The target is a helix-turn-helix domain-containing protein from Hymenobacter, possibly one domain of a longer chain, and the binder is a 119-residue nanobody.

Target sequence: MPEIASEISKQRLRLGLTQQETADLSNVSVRLLRELEAGRANPGLRQLKKIADTLNLTLLLVPKTDEATGS

Starting design: QVQLQESGGGLVQAGGSLRLSCAASGSISGIFRMGWYRQAPGKLRELVAAIITNGNTAYADSVKGRFTISRDNAKNTVYLQMNSLKAEDTAVYYCNAKELVRGELYDYWGQGTQVTVSS

Computed backbone of the complex, before any changes:
Amino acid sequence: MPEIASEISKQRLRLGLTQQETADLSNVSVRLLRELEAGRANPGLRQLKKIADTLNLTLLLVPKTDEATGS
Amino acid sequence: QVQLQESGGGLVQAGGSLRLSCAASGSISGIFRMGWYRQAPGKLRELVAAIITNGNTAYADSVKGRFTISRDNAKNTVYLQMNSLKAEDTAVYYCNAKELVRGELYDYWGQGTQVTVSS
């Protein structure tokens, strides 16, 4: 949630894109994008993927690799 | 390096149409977004239209329904079809390309082409 919001905002600013342009390119509302970047939205996975695709980000599910604690 | 060459500007009467072209050349494989900006005298440069590699587009509210951006990947060229032109569309129009190379962002700009709409 906060980590995803931060990554979206950071990448958008790095690419020099406004929230309005990013939302238009993603086919989502600018309200959704604003709320997402503010950490207040819980978008569906489809909406998040549209935004990530616009920003040249890949969404990944990564298996946990450490099955033990302490070492 | 990327070079951008605009063409197609000129003088047109209100209600008329123009088509702008922007050809990209050089090391273009990292370009992920191309677009058109415009700047009228005494005003800030504003986004007019953008297109990304998957074909999705964005438009300024002031041009929606009248302007269309498109891309010919074979020619590495983007077009701006401008219909129903108004006096307020008078500006220098600039082509822009954004490229990522090894994670570094590069912005490239054309020299601009004048569009003048007479009433």

The starting design uses all three CDRs, with residues numbered sequentially along each chain. Its Phe32 (CDR1), Leu100 and Leu105 (CDR3) gather around the target's helical Leu15, while Lys98 and Gly103 (CDR3) hydrogen-bond to target Leu15 and Arg14. Binder Arg33 (CDR1) and framework Leu47 meet target Glu21, and in CDR2, Ile52, Asn56 and Ala58 cover target Leu25. Both chains have an Asn56.

All structures and binding effects here are computed, and none has been tested experimentally. Each trial is compared with the template, the best design up to that point.

## Trial 1: F32L + R33F + G103L

Binder Phe32 rests on target Leu15, Arg33 touches Leu17 and forms a salt bridge with Glu21, and the Gly103 backbone hydrogen-bonds to Arg14. Predicted affinity decreases. Leu32 shifts to target Asn56, Phe33 lies against Leu17 and Leu25, and Leu103 against Arg14. The new packing may not repay the loss of the salt bridge and two hydrogen bonds, those of binder residues 103 and 98.

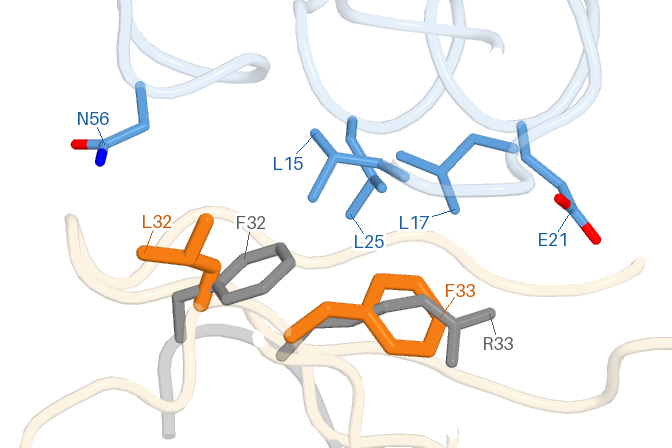
R33F and F32L near target Leu15, Leu17, Glu21, Leu25 and Asn56, with old side chains gray, new ones orange and target residues blue. In every panel, a dashed line is a polar contact in that particular model; the text follows the consensus of the predictions, so the two can differ.

## Trial 2: F32K + N56H

Binder Phe32 contacts target Leu15, and binder Asn56 lies against Leu25 and hydrogen-bonds to its backbone. The pair is predicted to weaken binding sharply, and no reliable pose emerges. A charge beside a leucine or a disrupted hydrogen bond could be responsible.

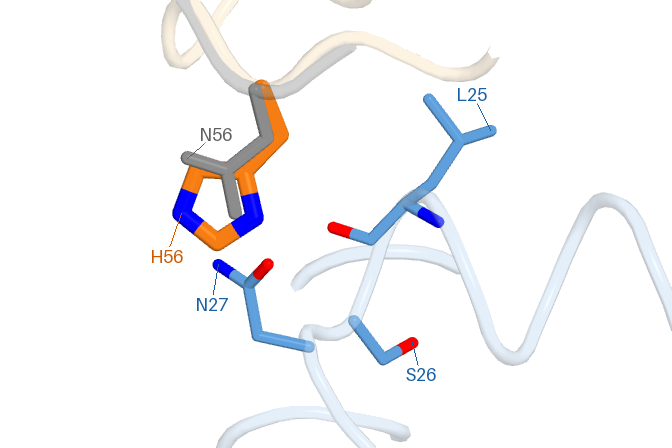
N56H beside target Leu25, Ser26 and Asn27, with the variant overlaid on the template's pose.

## Trial 3: L105R

Binder Leu105 packs against target Leu15. With this one substitution, predicted affinity decreases greatly and the model cannot place the binder with confidence. Arginine probably suits the site poorly, replacing a hydrophobic contact with a positive charge near target Arg14.

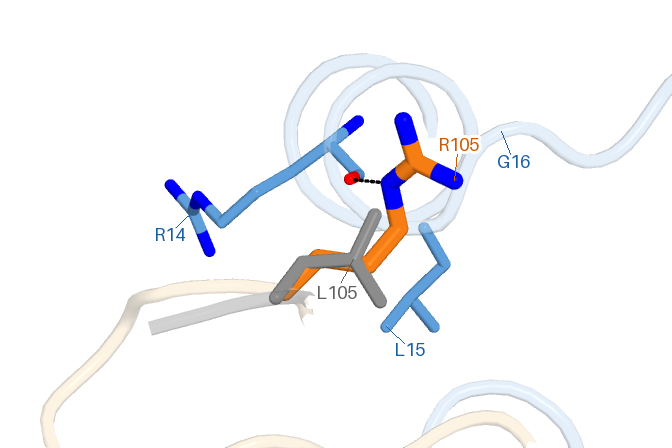
L105R near target Arg14, Leu15 and Gly16.

## Trial 4: F32H + G103D

Binder Phe32 sits on target Leu15, and Gly103 meets Arg14 through its backbone. Predicted affinity increases, and the variant becomes the template. His32 keeps the packing and adds a hydrogen bond to the Leu15 backbone, while Asp103 forms a salt bridge with Arg14. Binder Lys98 trades its Leu15 hydrogen bond and Leu17 contact for packing on Gly16, and Leu100 reaches Arg14. Either new polar interaction could account for the gain.

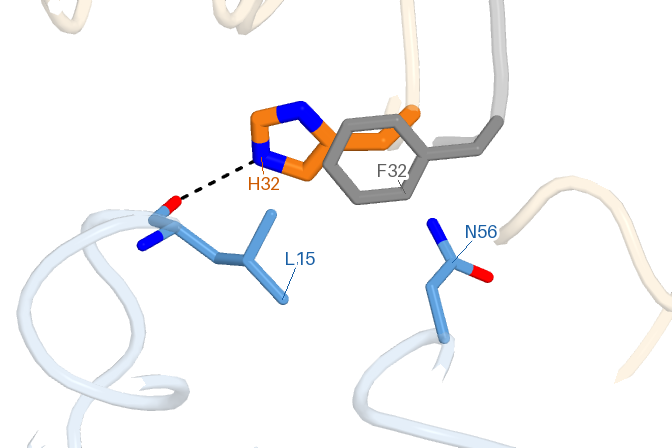
F32H beside target Leu15 and Asn56.

## Trial 5: T57W + A58L + L100T

Binder Thr57 only grazes target Asp24 and Leu25, Ala58 packs against both, and Leu100 leans on Arg14. Predicted affinity decreases steeply, with no dependable pose. Two larger neighboring side chains may crowd CDR2, though their effect cannot be separated from that of Thr100.

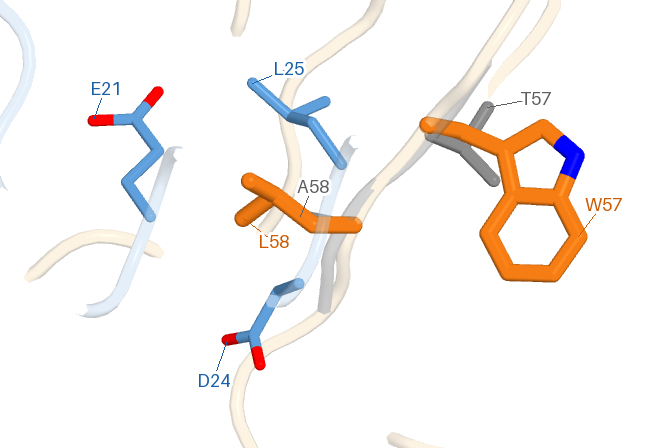
A58L and T57W near target Glu21, Asp24 and Leu25, superimposed on the template's pose.

## Trial 6: H32F

Binder His32 packs on target Leu15 and hydrogen-bonds to its backbone. Restoring phenylalanine is predicted to weaken binding. The ring still covers Leu15 but cannot donate a hydrogen bond, which likely explains histidine's advantage in this template.

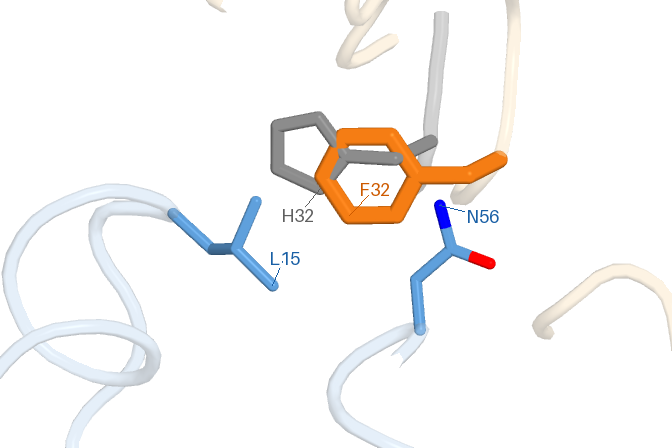
H32F next to target Leu15 and Asn56.

## Trial 7: R33K + I52V + L105M

Binder Arg33 contacts target Leu17 and Glu21, Ile52 spans Leu25 and Thr54, and Leu105 touches Leu15. Although each substitution is conservative, predicted affinity decreases greatly and the pose becomes uncertain. Small changes of shape at three contact points may add up.

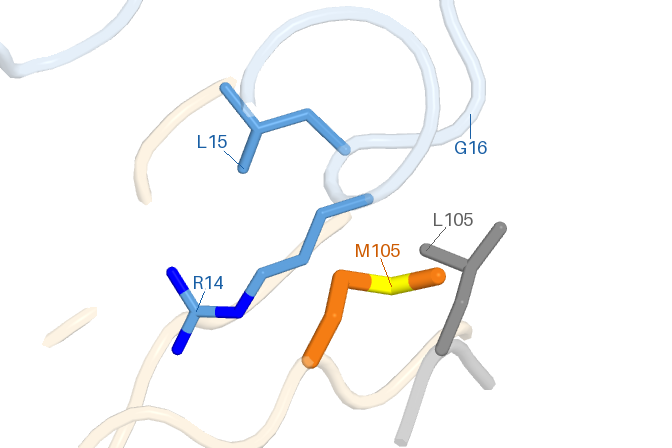
L105M near target Arg14, Leu15 and Gly16.

## Trial 8: R33K + T57E + K98E

Binder Arg33 pairs with target Glu21 and touches Leu17, Thr57 skims Asp24 and Leu25, and Lys98 rests on Gly16. The combination is predicted to weaken binding severely, leaving no trustworthy pose. Two added carboxylates may be unwelcome on a face that already carries Glu21 and Asp24.

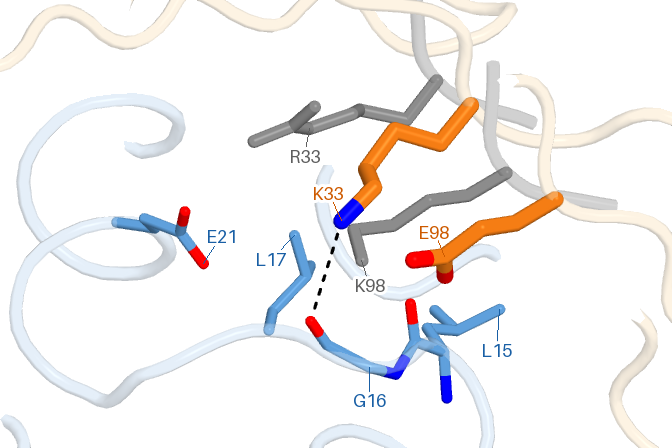
R33K and K98E near target Leu15, Gly16, Leu17 and Glu21.

## Trial 9: H32F + A58M

Binder His32 both packs and hydrogen-bonds at target Leu15, and Ala58 sits against Asp24 and Leu25. Predicted affinity decreases by a large margin. Phe32 gives up the hydrogen bond, while Met58 keeps alanine's contacts and extends to Glu21. The result is worse than H32F alone, so methionine seems costly here, perhaps because it crowds the salt bridge between binder Arg33 and target Glu21.

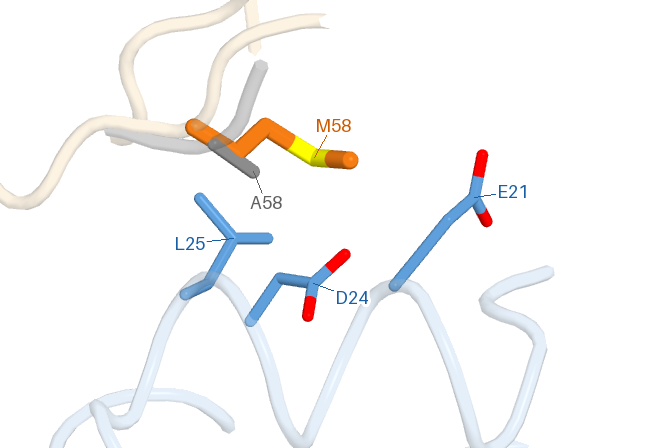
A58M against target Glu21, Asp24 and Leu25.

## Trial 10: H32F + R33F + A58M

Binder His32 engages target Leu15, Arg33 contacts Leu17 and Glu21, and Ala58 touches Asp24 and Leu25. Together these substitutions are predicted to strengthen binding, and all three enter the template. Phe32 contacts target Leu15 and Asn56, Phe33 bridges Leu17 and Leu25, and Met58 covers Glu21, Asp24 and Leu25. Binder Lys98 regains its hydrogen bond to Leu15, and Leu105 and the Asp103 backbone pick up Arg14 as Leu100 leaves it.

Only R33F separates this variant from trial 9, so it makes the difference in this background. Phe33 and Met58 plausibly form a joint hydrophobic patch over target Leu25. Phe33 also appeared in the unfavorable trial 1, so its value may depend on its partners.

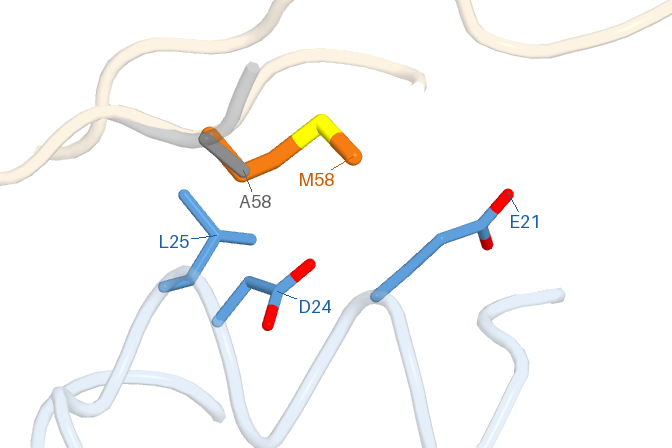
A58M alongside target Glu21, Asp24 and Leu25.

## Trial 11: F32L + T57M + L105Y

Binder Phe32 contacts target Leu15 and Asn56, Thr57 brushes Asp24 and Leu25, and Leu105 lies on Arg14 and Leu15. A large decrease in predicted affinity follows, and the pose is unresolved. Reshaping two of the side chains around target Leu15 may spoil their fit.

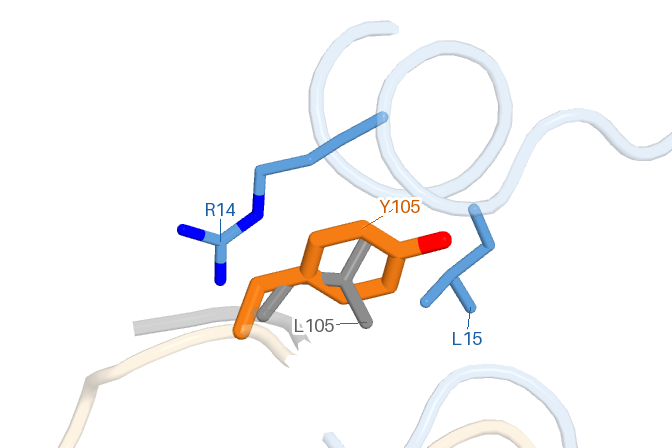
L105Y near target Arg14 and Leu15, with the variant placed on the template's pose.

## Trial 12: F32P + T57F

Binder Phe32 covers target Leu15 and Asn56, whereas Thr57 is marginal to Asp24 and Leu25. This pair is predicted to weaken binding greatly, without a convincing pose. Proline removes the aromatic surface and may distort CDR1, although Phe57 could also contribute.

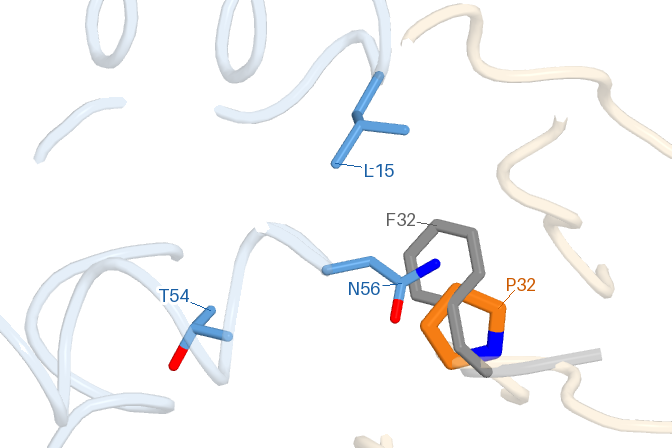
F32P near target Leu15, Thr54 and Asn56, overlaid on the template's pose.

## Trial 13: N56Y + M58L + L100S

Binder Asn56 hydrogen-bonds to the backbone of target Leu25, Met58 covers Glu21, Asp24 and Leu25, and Leu100 touches target Asn56. Predicted affinity decreases sharply. Tyr56 packs on Leu25 and Ser26 without the hydrogen bond, Leu58 keeps methionine's partners, and Ser100 scarcely reaches the target. The missing hydrogen bond is a plausible cause, but is not isolated.

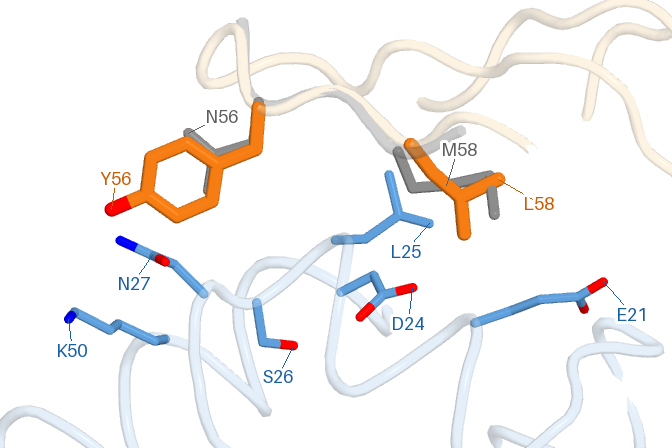
M58L and N56Y near target Glu21, Asp24, Leu25, Ser26, Asn27 and Lys50.

## Trial 14: I52A + K98I

Binder Ile52 packs on target Leu25 and Thr54, and Lys98 touches Leu15 and hydrogen-bonds to its backbone. The substitutions are predicted to weaken binding severely, and no reliable pose is found. Alanine probably leaves a gap, and isoleucine has no side-chain hydrogen-bond donor.

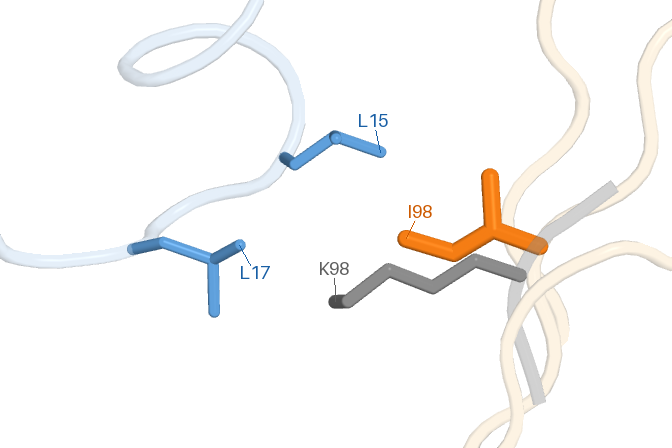
K98I beside target Leu15 and Leu17.

## Trial 15: L100G

Binder Leu100 packs against target Asn56. Predicted affinity increases, and Gly100 joins the template. Glycine makes almost no contact there, so the contacts do not explain the gain; it may let CDR3 bend more comfortably. The losses in trials 5 and 13 therefore need not stem from shrinking this side chain.

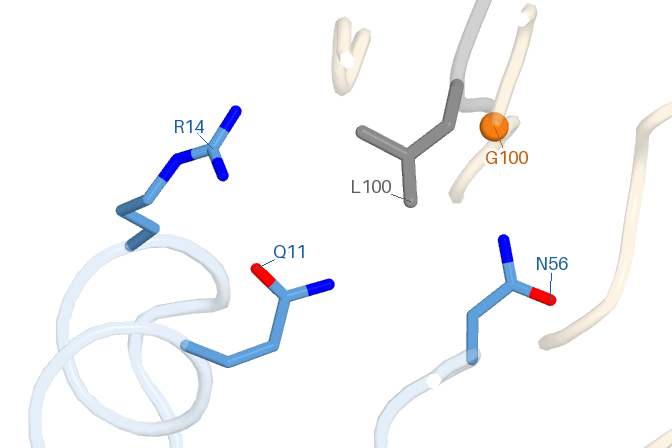
L100G near target Gln11, Arg14 and Asn56.

## Trial 16: T57K

Binder Thr57 lightly touches target Asp24 and Leu25. Predicted affinity is essentially unchanged, and the template keeps threonine. Lys57 is just as peripheral and forms no salt bridge with Asp24, probably because it points away from the interface.

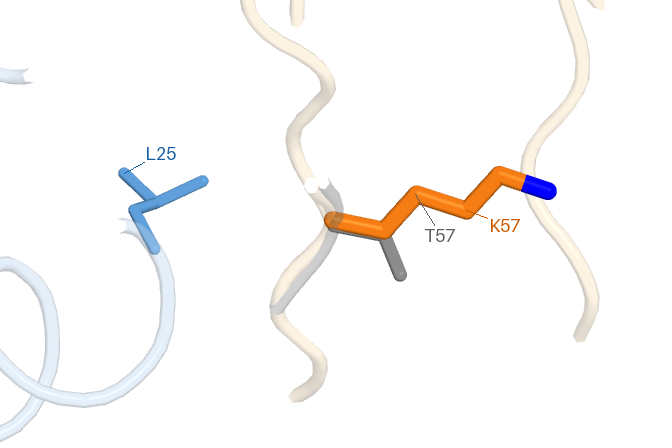
T57K beside target Leu25.

## The final design

The best design is that of trial 15, which differs from the start by R33F + A58M + G103D + L100G. Its predicted affinity is far higher, and its interface is modeled with confidence.

Final sequence: QVQLQESGGGLVQAGGSLRLSCAASGSISGIFFMGWYRQAPGKLRELVAAIITNGNTMYADSVKGRFTISRDNAKNTVYLQMNSLKAEDTAVYYCNAKEGVRDELYDYWGQGTQVTVSS

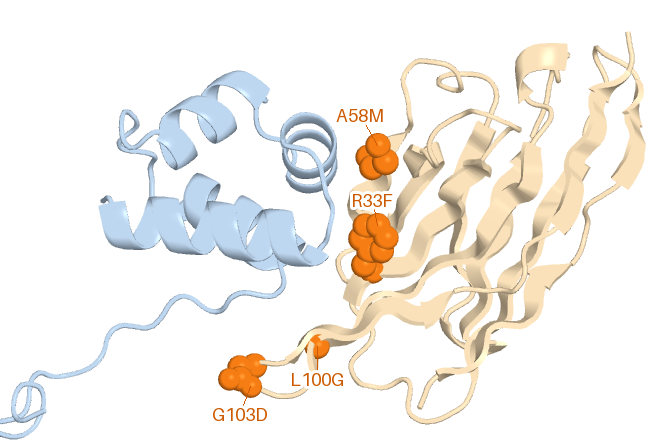
The final complex, with the target pale blue, the binder pale orange and side chains that differ from the start as orange spheres.

The predictions favor hydrophobic cover for target Leu15, Leu17 and Leu25, edged by backbone hydrogen bonds. Around Leu15, they favor leucine at binder position 105 and a ring at 32: histidine led alongside Arg33, while the final design has phenylalanine. Over Leu17 and Leu25, they favor Phe33 together with Met58, supported by Ile52.

The modeled hydrogen bonds come from binder Asn56 to target Leu25, Lys98 to Leu15, and the Asp103 backbone to Arg14. Asp103's earlier salt bridge is absent from the final model, and its own contribution was never isolated. Glycine is preferred to leucine at binder position 100, and position 57 tolerates lysine.

The clearest things to avoid are arginine at binder position 105 and methionine at 58 while Arg33 remains. Replacing binder Ile52, Asn56 or Lys98 also looks risky, though each was changed only in combination.